Biochemist: The surface this nanobody covers on the CG12780 protein from Sophophora consists mostly of strands, with some adjoining loops.

The target sequence is: MSGYQVPLARVTSSERRGFEVSIDDEPGISLFGFHGRLNEPIVDLGNQTWAADIIGKDKDGRWTYTNRDVELKDGDVLYYWTTVRYNGRDYHRMNQSAGF

The starting binder is: QVQLQESGGGLVQPGGSLRLSCAASGGTFRTFGMSWVRQAPGEGREWVSSIRLTFGLKFYADSVKGRFTIARDNVKNTLYLLMDSLKSDDTAVYYCAKHTFGSGGRIKSHWGQGTQVTVSS

Folding the sequences together gives this model.
């Protein structure tokens, strides 16, 4: 049952006004899920700050979560989980982080 | 206004099975997902499993993966936790939680009162 691994996400921010988390498309992807929290790890789903299930690609053909509701500071760390529905099965990559 | 009622707990021998139910009523707007969380005597809460409602994504803690199954009946608005191969370490009060989008897109959680599961030989 070796299988699909959720790819590493690109985490970006423009001038620290919000952030985006995205992955490349590939055939078979039908959903990109995101759970995120600043500056504290996600240890259960009761403590994340943001979540979304993305079912369409953006204009660049990527699966993207966009957050415009936060102003980032030096040293902020995004803790996040990503999920991909690939060929009808769900795969998770948990316990990820990215610094700003 | 959200009301959650758990049931299905009890005393069971190691290796046994139980099915927990959580009936949800009251407000249901902007529900993101539901979870099972457990608390053993003298310990903190431990997340067990979650489900996202719209697209049915399911998540399991490593400690229960392969033994527990989360499921939802949309018609009855009821969450289930099917527990197989139970071990003494699974002894706890099991709480159902409902996660909704609140102000500013932040997640709010609503909790039930819990149901006791005891695994003892």

Numbering runs sequentially along each chain, with no antibody scheme. How are candidates judged?

Structural biologist: The structures and all effects on binding are computed predictions, not measurements. Each candidate is made from the best design so far, the reference, and compared with it.

Biochemist: Is S109N, in CDR3, likely to make the binder stickier?

Structural biologist: No, predicted binding is about the same. Ser109 only grazes the target's loop residue Gly46, while asparagine rests against it and hydrogen-bonds to its backbone. That bond may merely replace one with water. The reference stays.

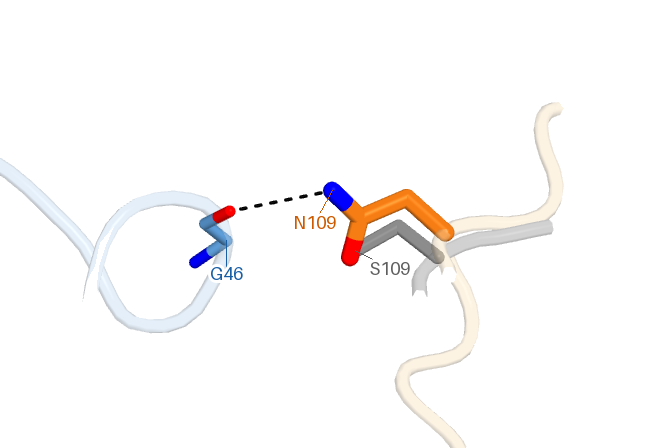
S109N beside target Gly46, with the old side chain gray, the new one orange and the target blue. In every panel, a dashed line is a polar contact in that particular model; some don't hold up in repeat predictions, and the text doesn't count them.

Biochemist: Should R52M, in CDR2, be considered a downgrade?

Structural biologist: Yes, a large predicted downgrade. Arg52 lies against the target's His35, hydrogen-bonds to it and forms a salt bridge with target Asp53. Methionine is long but lacks the charge and hydrogen-bond donors, which probably matters here. This candidate cannot be placed reliably, so its contacts are unknown.

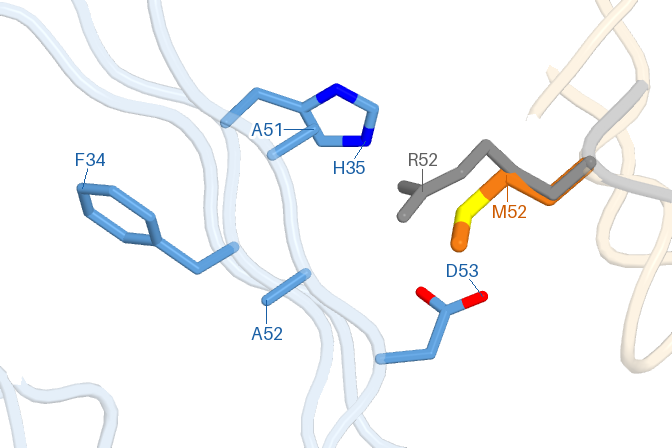
R52M laid onto the reference pose, near target His35 and Asp53.

Biochemist: What's the binding verdict on F55I, also in CDR2?

Structural biologist: Unfavorable: weaker predicted binding. Phe55 touches the target's Leu31, Asp53 and Ile55, with a backbone hydrogen bond to Arg85. Isoleucine keeps all but the contact with target Ile55, perhaps for lack of reach. A new contact between binder Phe32 and target Leu45 apparently does not compensate.

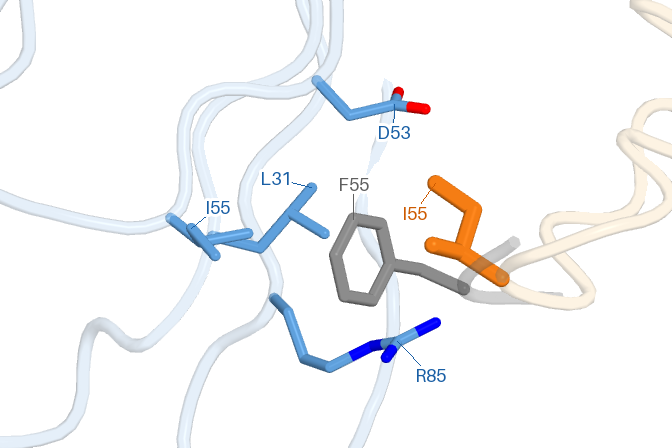
F55I among target Leu31, Asp53, Ile55 and Arg85.

Biochemist: Is G56S, next door, likely to tighten binding?

Structural biologist: Yes, predicted binding is much tighter, and this candidate becomes the reference. Gly56 brushes the target's Arg85 and Asp90, whereas serine has no lasting target contact. The pose shifts, however: binder Phe55 leaves target Asp53 and Ile55 for Thr83, Asp90 and His92, and binder Trp47 loses target Trp81. Serine allows fewer backbone shapes than glycine, so it may help indirectly by reseating the neighboring ring.

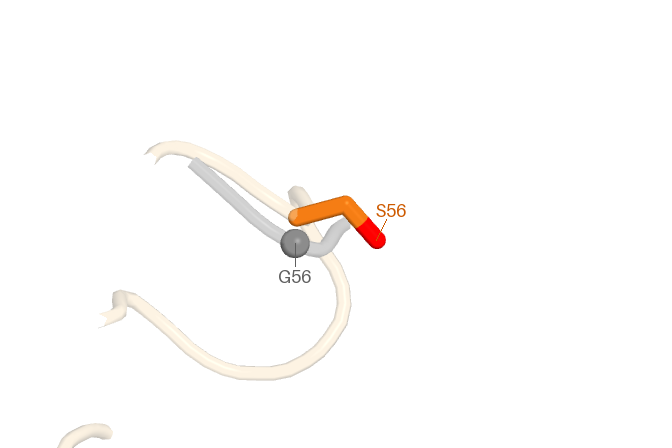
G56S, with the earlier binder laid onto the new pose and no target residue near enough to draw.

Biochemist: With Ser56 in place, is F55I a downgrade?

Structural biologist: Yes, and now the predicted loss is large. Phe55 meets the target's Leu31, Thr83, Asp90 and His92, but isoleucine retains only Thr83 and Asp90. The shifted pose seems to depend more on a broad ring spanning these strands, so the same substitution costs more.

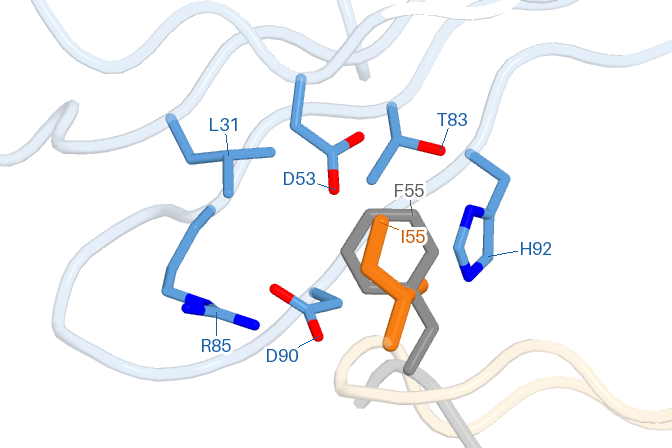
F55I in the Ser56 background, with target Leu31, Thr83, Asp90 and His92.

Biochemist: What's the verdict on G102S, in CDR3?

Structural biologist: Unfavorable: binding is computed to weaken. Neither residue holds a steady contact with the target, although binder Phe32 loses target His35. The contacts do not clearly explain this result.

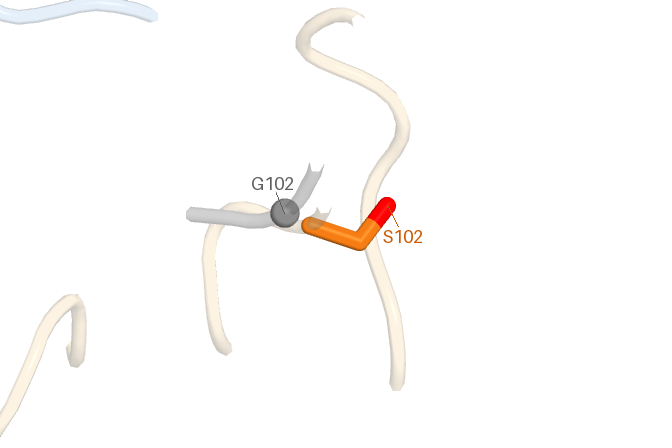
G102S, with no target residue near enough to draw.

Biochemist: Is F32M, in CDR1, likely to make the binder stickier?

Structural biologist: Yes, it is predicted to be stickier, and Met32 joins Ser56 in the reference. The old ring touches the target's His35 and Ala51, while methionine lies against Leu45 and Gln48. Binder Arg30 gains a salt bridge to target Asp53, binder Thr54 settles against that aspartate, and binder Phe55 reaches the target's own Phe32. Meanwhile, binder Phe55, Leu57 and Phe101 lose target His92, Trp81 and Asp53, respectively. A flexible side chain may let the surrounding loops fit better overall.

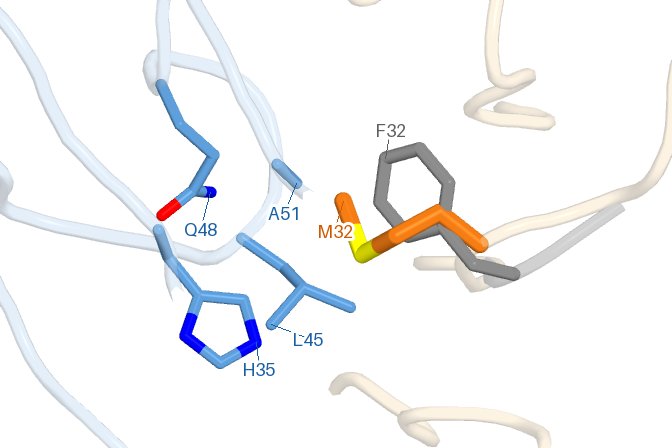
F32M with target His35, Leu45, Gln48 and Ala51.

Biochemist: Would I107R, in CDR3, be a step down?

Structural biologist: Yes, a large step down in the prediction. Ile107 rests on the target's Trp50 and Ala51 and pairs backbone to backbone with Thr49. Arginine keeps that pairing but turns toward target Gly46, hydrogen-bonding to its backbone and that of Gln48. Among other shifts, binder Arg30 loses its salt bridge. The new polar bonds seem a poor exchange for the nonpolar fit.

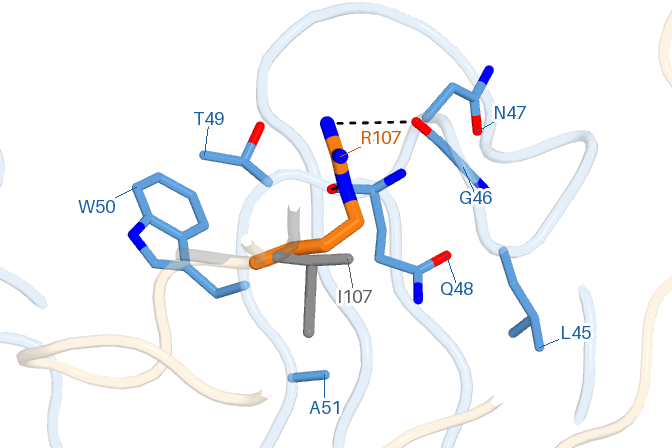
I107R with target Gly46, Gln48, Thr49, Trp50 and Ala51.

Biochemist: How does binding fare with R52Y?

Structural biologist: Unfavorably: it is predicted to be much weaker. Tyrosine still touches the target's His35 and Leu45, and adds Trp81 and a hydrogen bond to Gln48. But arginine's hydrogen bond to His35 and salt bridge to Asp53 disappear, and binder Leu57 loses target Thr83 and Asp90. Aromatic bulk apparently cannot replace those polar links.

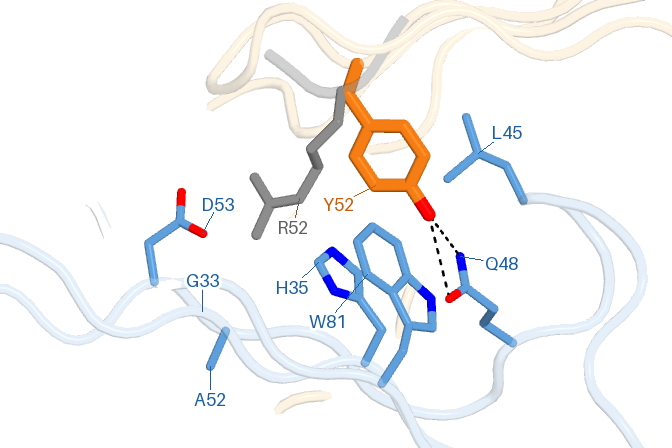
R52Y among target His35, Leu45, Gln48, Asp53 and Trp81.

Biochemist: Is H99L, in CDR3, likely to strengthen the grip?

Structural biologist: No, a weaker grip is expected. Both histidine and leucine sit against the target's Leu45 and Gly46, so local contacts do not explain it. Elsewhere, binder Met32 and Phe59 lose target Gln48 and His92, while binder Leu57 and Phe101 regain target Trp81 and Asp53.

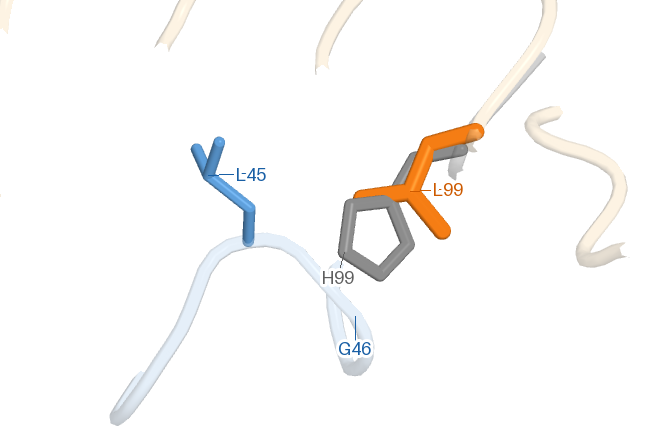
H99L beside target Leu45 and Gly46.

Biochemist: Should R52D count as a downgrade?

Structural biologist: Yes, a severe predicted downgrade. Aspartate is much shorter than arginine and reverses the charge that pairs with the target's Asp53, so repulsion is plausible. No reliable pose emerges from which to read new contacts.

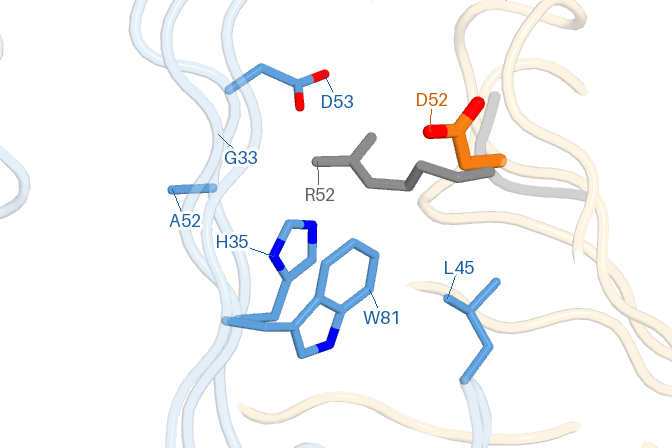
R52D laid onto the reference pose, near target His35, Asp53 and Trp81.

Biochemist: What's the binding verdict on F55H?

Structural biologist: Unfavorable: much weaker modelled binding. In this reference, Phe55 covers the target's Leu31, Phe32, Gly33, Thr83, Val84 and Asp90. Histidine hydrogen-bonds to target Asp53 but otherwise rests only on Thr83 and His92. Its smaller, more polar ring probably covers this patch too poorly.

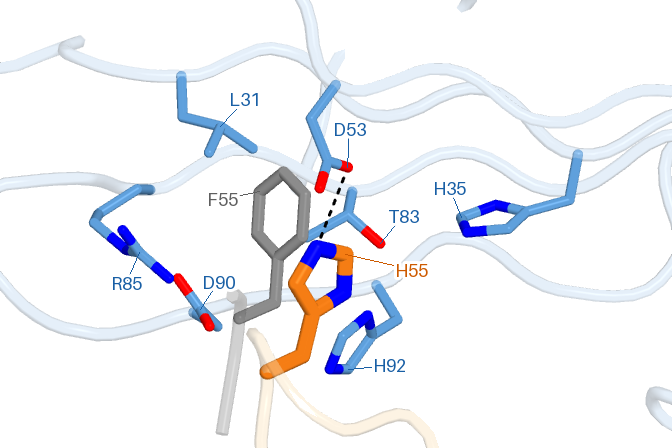
F55H with target Leu31, Asp53, Thr83, Asp90 and His92.

Biochemist: Is H99Y likely to make the binder stickier?

Structural biologist: No, predicted binding is essentially unchanged. Tyrosine keeps histidine's contacts with the target's Leu45 and Gly46. Changes elsewhere may cancel: for example, binder Gly104 gains a backbone hydrogen bond to target Tyr65, while binder Phe59 loses target His92. Given the leucine result, a ring with a polar group may suit this position. His99 stays.

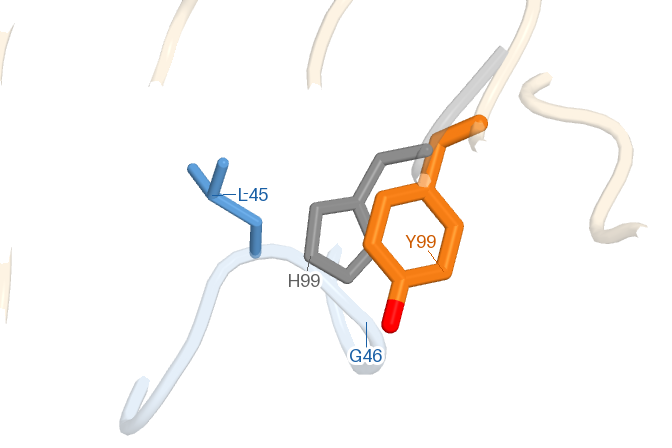
H99Y beside target Leu45 and Gly46.

Biochemist: Is F55Y a downgrade from the reference?

Structural biologist: No, it is predicted to be a lateral move. Tyrosine keeps the target's Leu31 and Thr83 and trades the other contacts for His35, Asp53, Trp81 and His92, with a hydrogen bond to Asp53. Binder Thr54 loses its own hydrogen bond to that aspartate. A large aromatic ring seems to be what counts, and Phe55 stays.

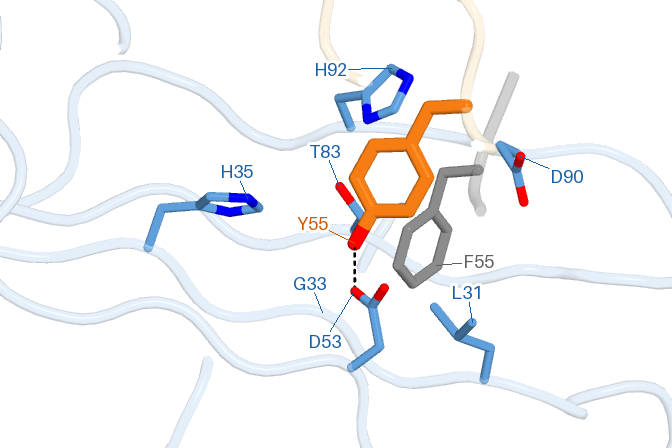
F55Y with target Leu31, His35, Asp53, Thr83 and His92.

Biochemist: What's the verdict on R52V?

Structural biologist: Unfavorable: far weaker computed binding. Valine touches only the target's Trp81, giving up His35, Leu45 and the Asp53 salt bridge. Among other rearrangements, binder Phe55 slips off target Phe32 and Gly33. Like methionine, tyrosine and aspartate, valine points to a need for arginine's combination of reach, charge and hydrogen bonding.

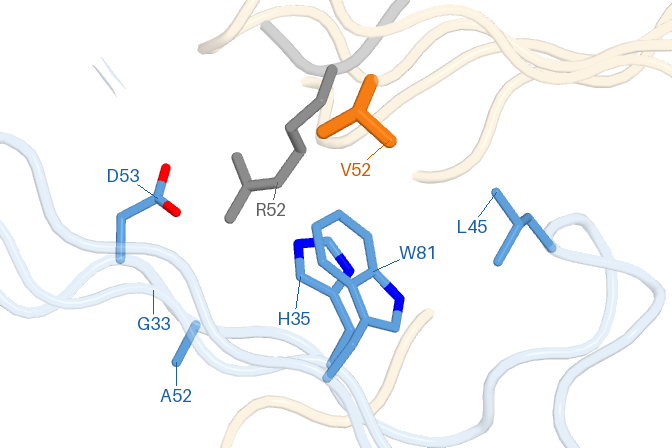
R52V among target His35, Leu45, Asp53 and Trp81.

Biochemist: Is I107W likely to tighten binding?

Structural biologist: No, binding is expected to be much looser. Tryptophan preserves the backbone pairing with target Thr49 and the Ala51 contact, but leaves Trp50 for Gln48 and Leu45, hydrogen-bonding to the latter's backbone. Binder Met32 loses those same partners, and binder Arg30 loses its salt bridge. The bulky ring may be displacing the methionine.

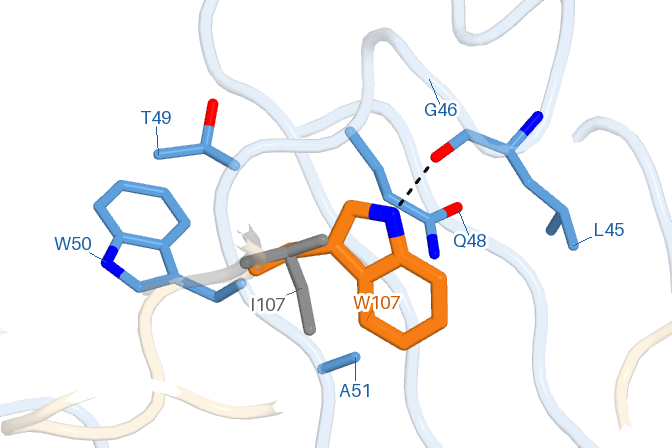
I107W with target Leu45, Gln48, Thr49, Trp50 and Ala51.

Biochemist: Would G104K, in CDR3, be a step down?

Structural biologist: No, essentially a sideways step in the prediction. Gly104 skims the target's loop residue Asp69, and lysine lies more fully against it. No salt bridge appears despite the opposite charges, which may be why little changes. The reference keeps glycine.

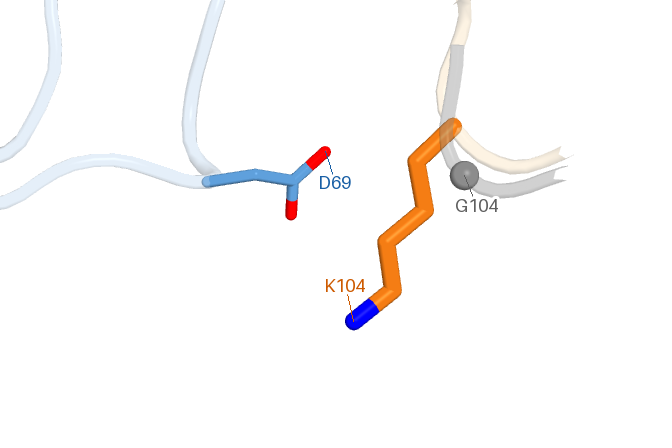
G104K beside target Asp69.

Biochemist: What's the binding verdict on S50F, in CDR2?

Structural biologist: Favorable: stronger predicted binding, and this candidate becomes the reference. Ser50 touches only the target's Leu45, whereas phenylalanine also reaches Gly46 and Trp81. Binder Trp47 gains target Leu45 as binder Met32 loses it, and binder His99 gains a hydrogen bond to the backbone of target Gly46. The ring plausibly fills a nonpolar space that serine leaves open.

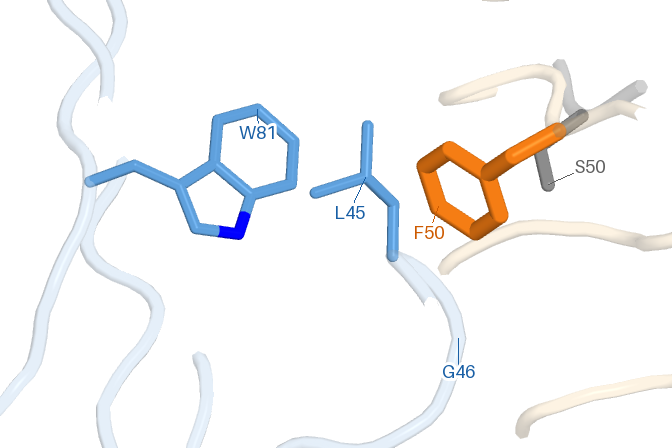
S50F with target Leu45, Gly46 and Trp81.

Biochemist: Which design comes out best overall?

Structural biologist: The one carrying F32M/S50F/G56S. It is predicted to bind far better than the start, with a confidently modelled interface, though whether it really binds is unknown.

Its sequence is: QVQLQESGGGLVQPGGSLRLSCAASGGTFRTMGMSWVRQAPGEGREWVSFIRLTFSLKFYADSVKGRFTIARDNVKNTLYLLMDSLKSDDTAVYYCAKHTFGSGGRIKSHWGQGTQVTVSS

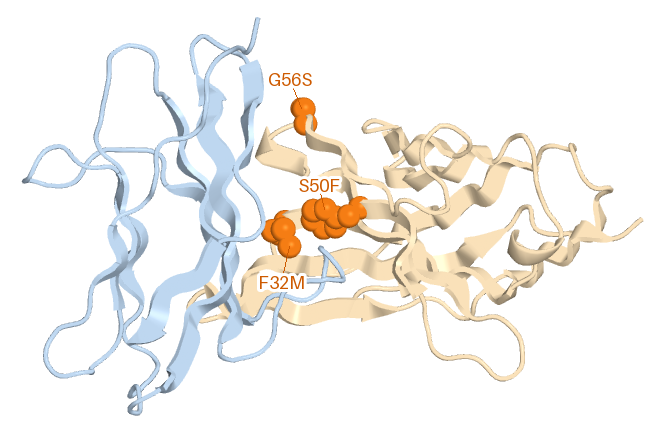
The whole final complex, with the target pale blue, the binder pale orange and the F32M/S50F/G56S side chains as orange spheres.

Biochemist: So what does this target want from a binder?

Structural biologist: The predictions favor a CDR2 with a positive charge flanked by aromatic rings. That means arginine at 52 for the target's His35 and Asp53, phenylalanine or tyrosine at 55 over target Leu31 and Thr83, and phenylalanine at 50 against target Leu45 and Trp81. In CDR3, they favor compact, nonpolar isoleucine at 107, lying on target Trp50 and Ala51 while its backbone pairs with Thr49. Serine at 56 and methionine at 32 seem to help by changing how other binder residues sit.

They disfavor every replacement tried for binder Arg52, along with isoleucine or histidine at 55, arginine or tryptophan at 107, leucine at 99 and serine at 102. An added hydrogen bond is no assurance of a gain: the favored designs keep the Arg52 salt bridge and cover the nonpolar surface around it.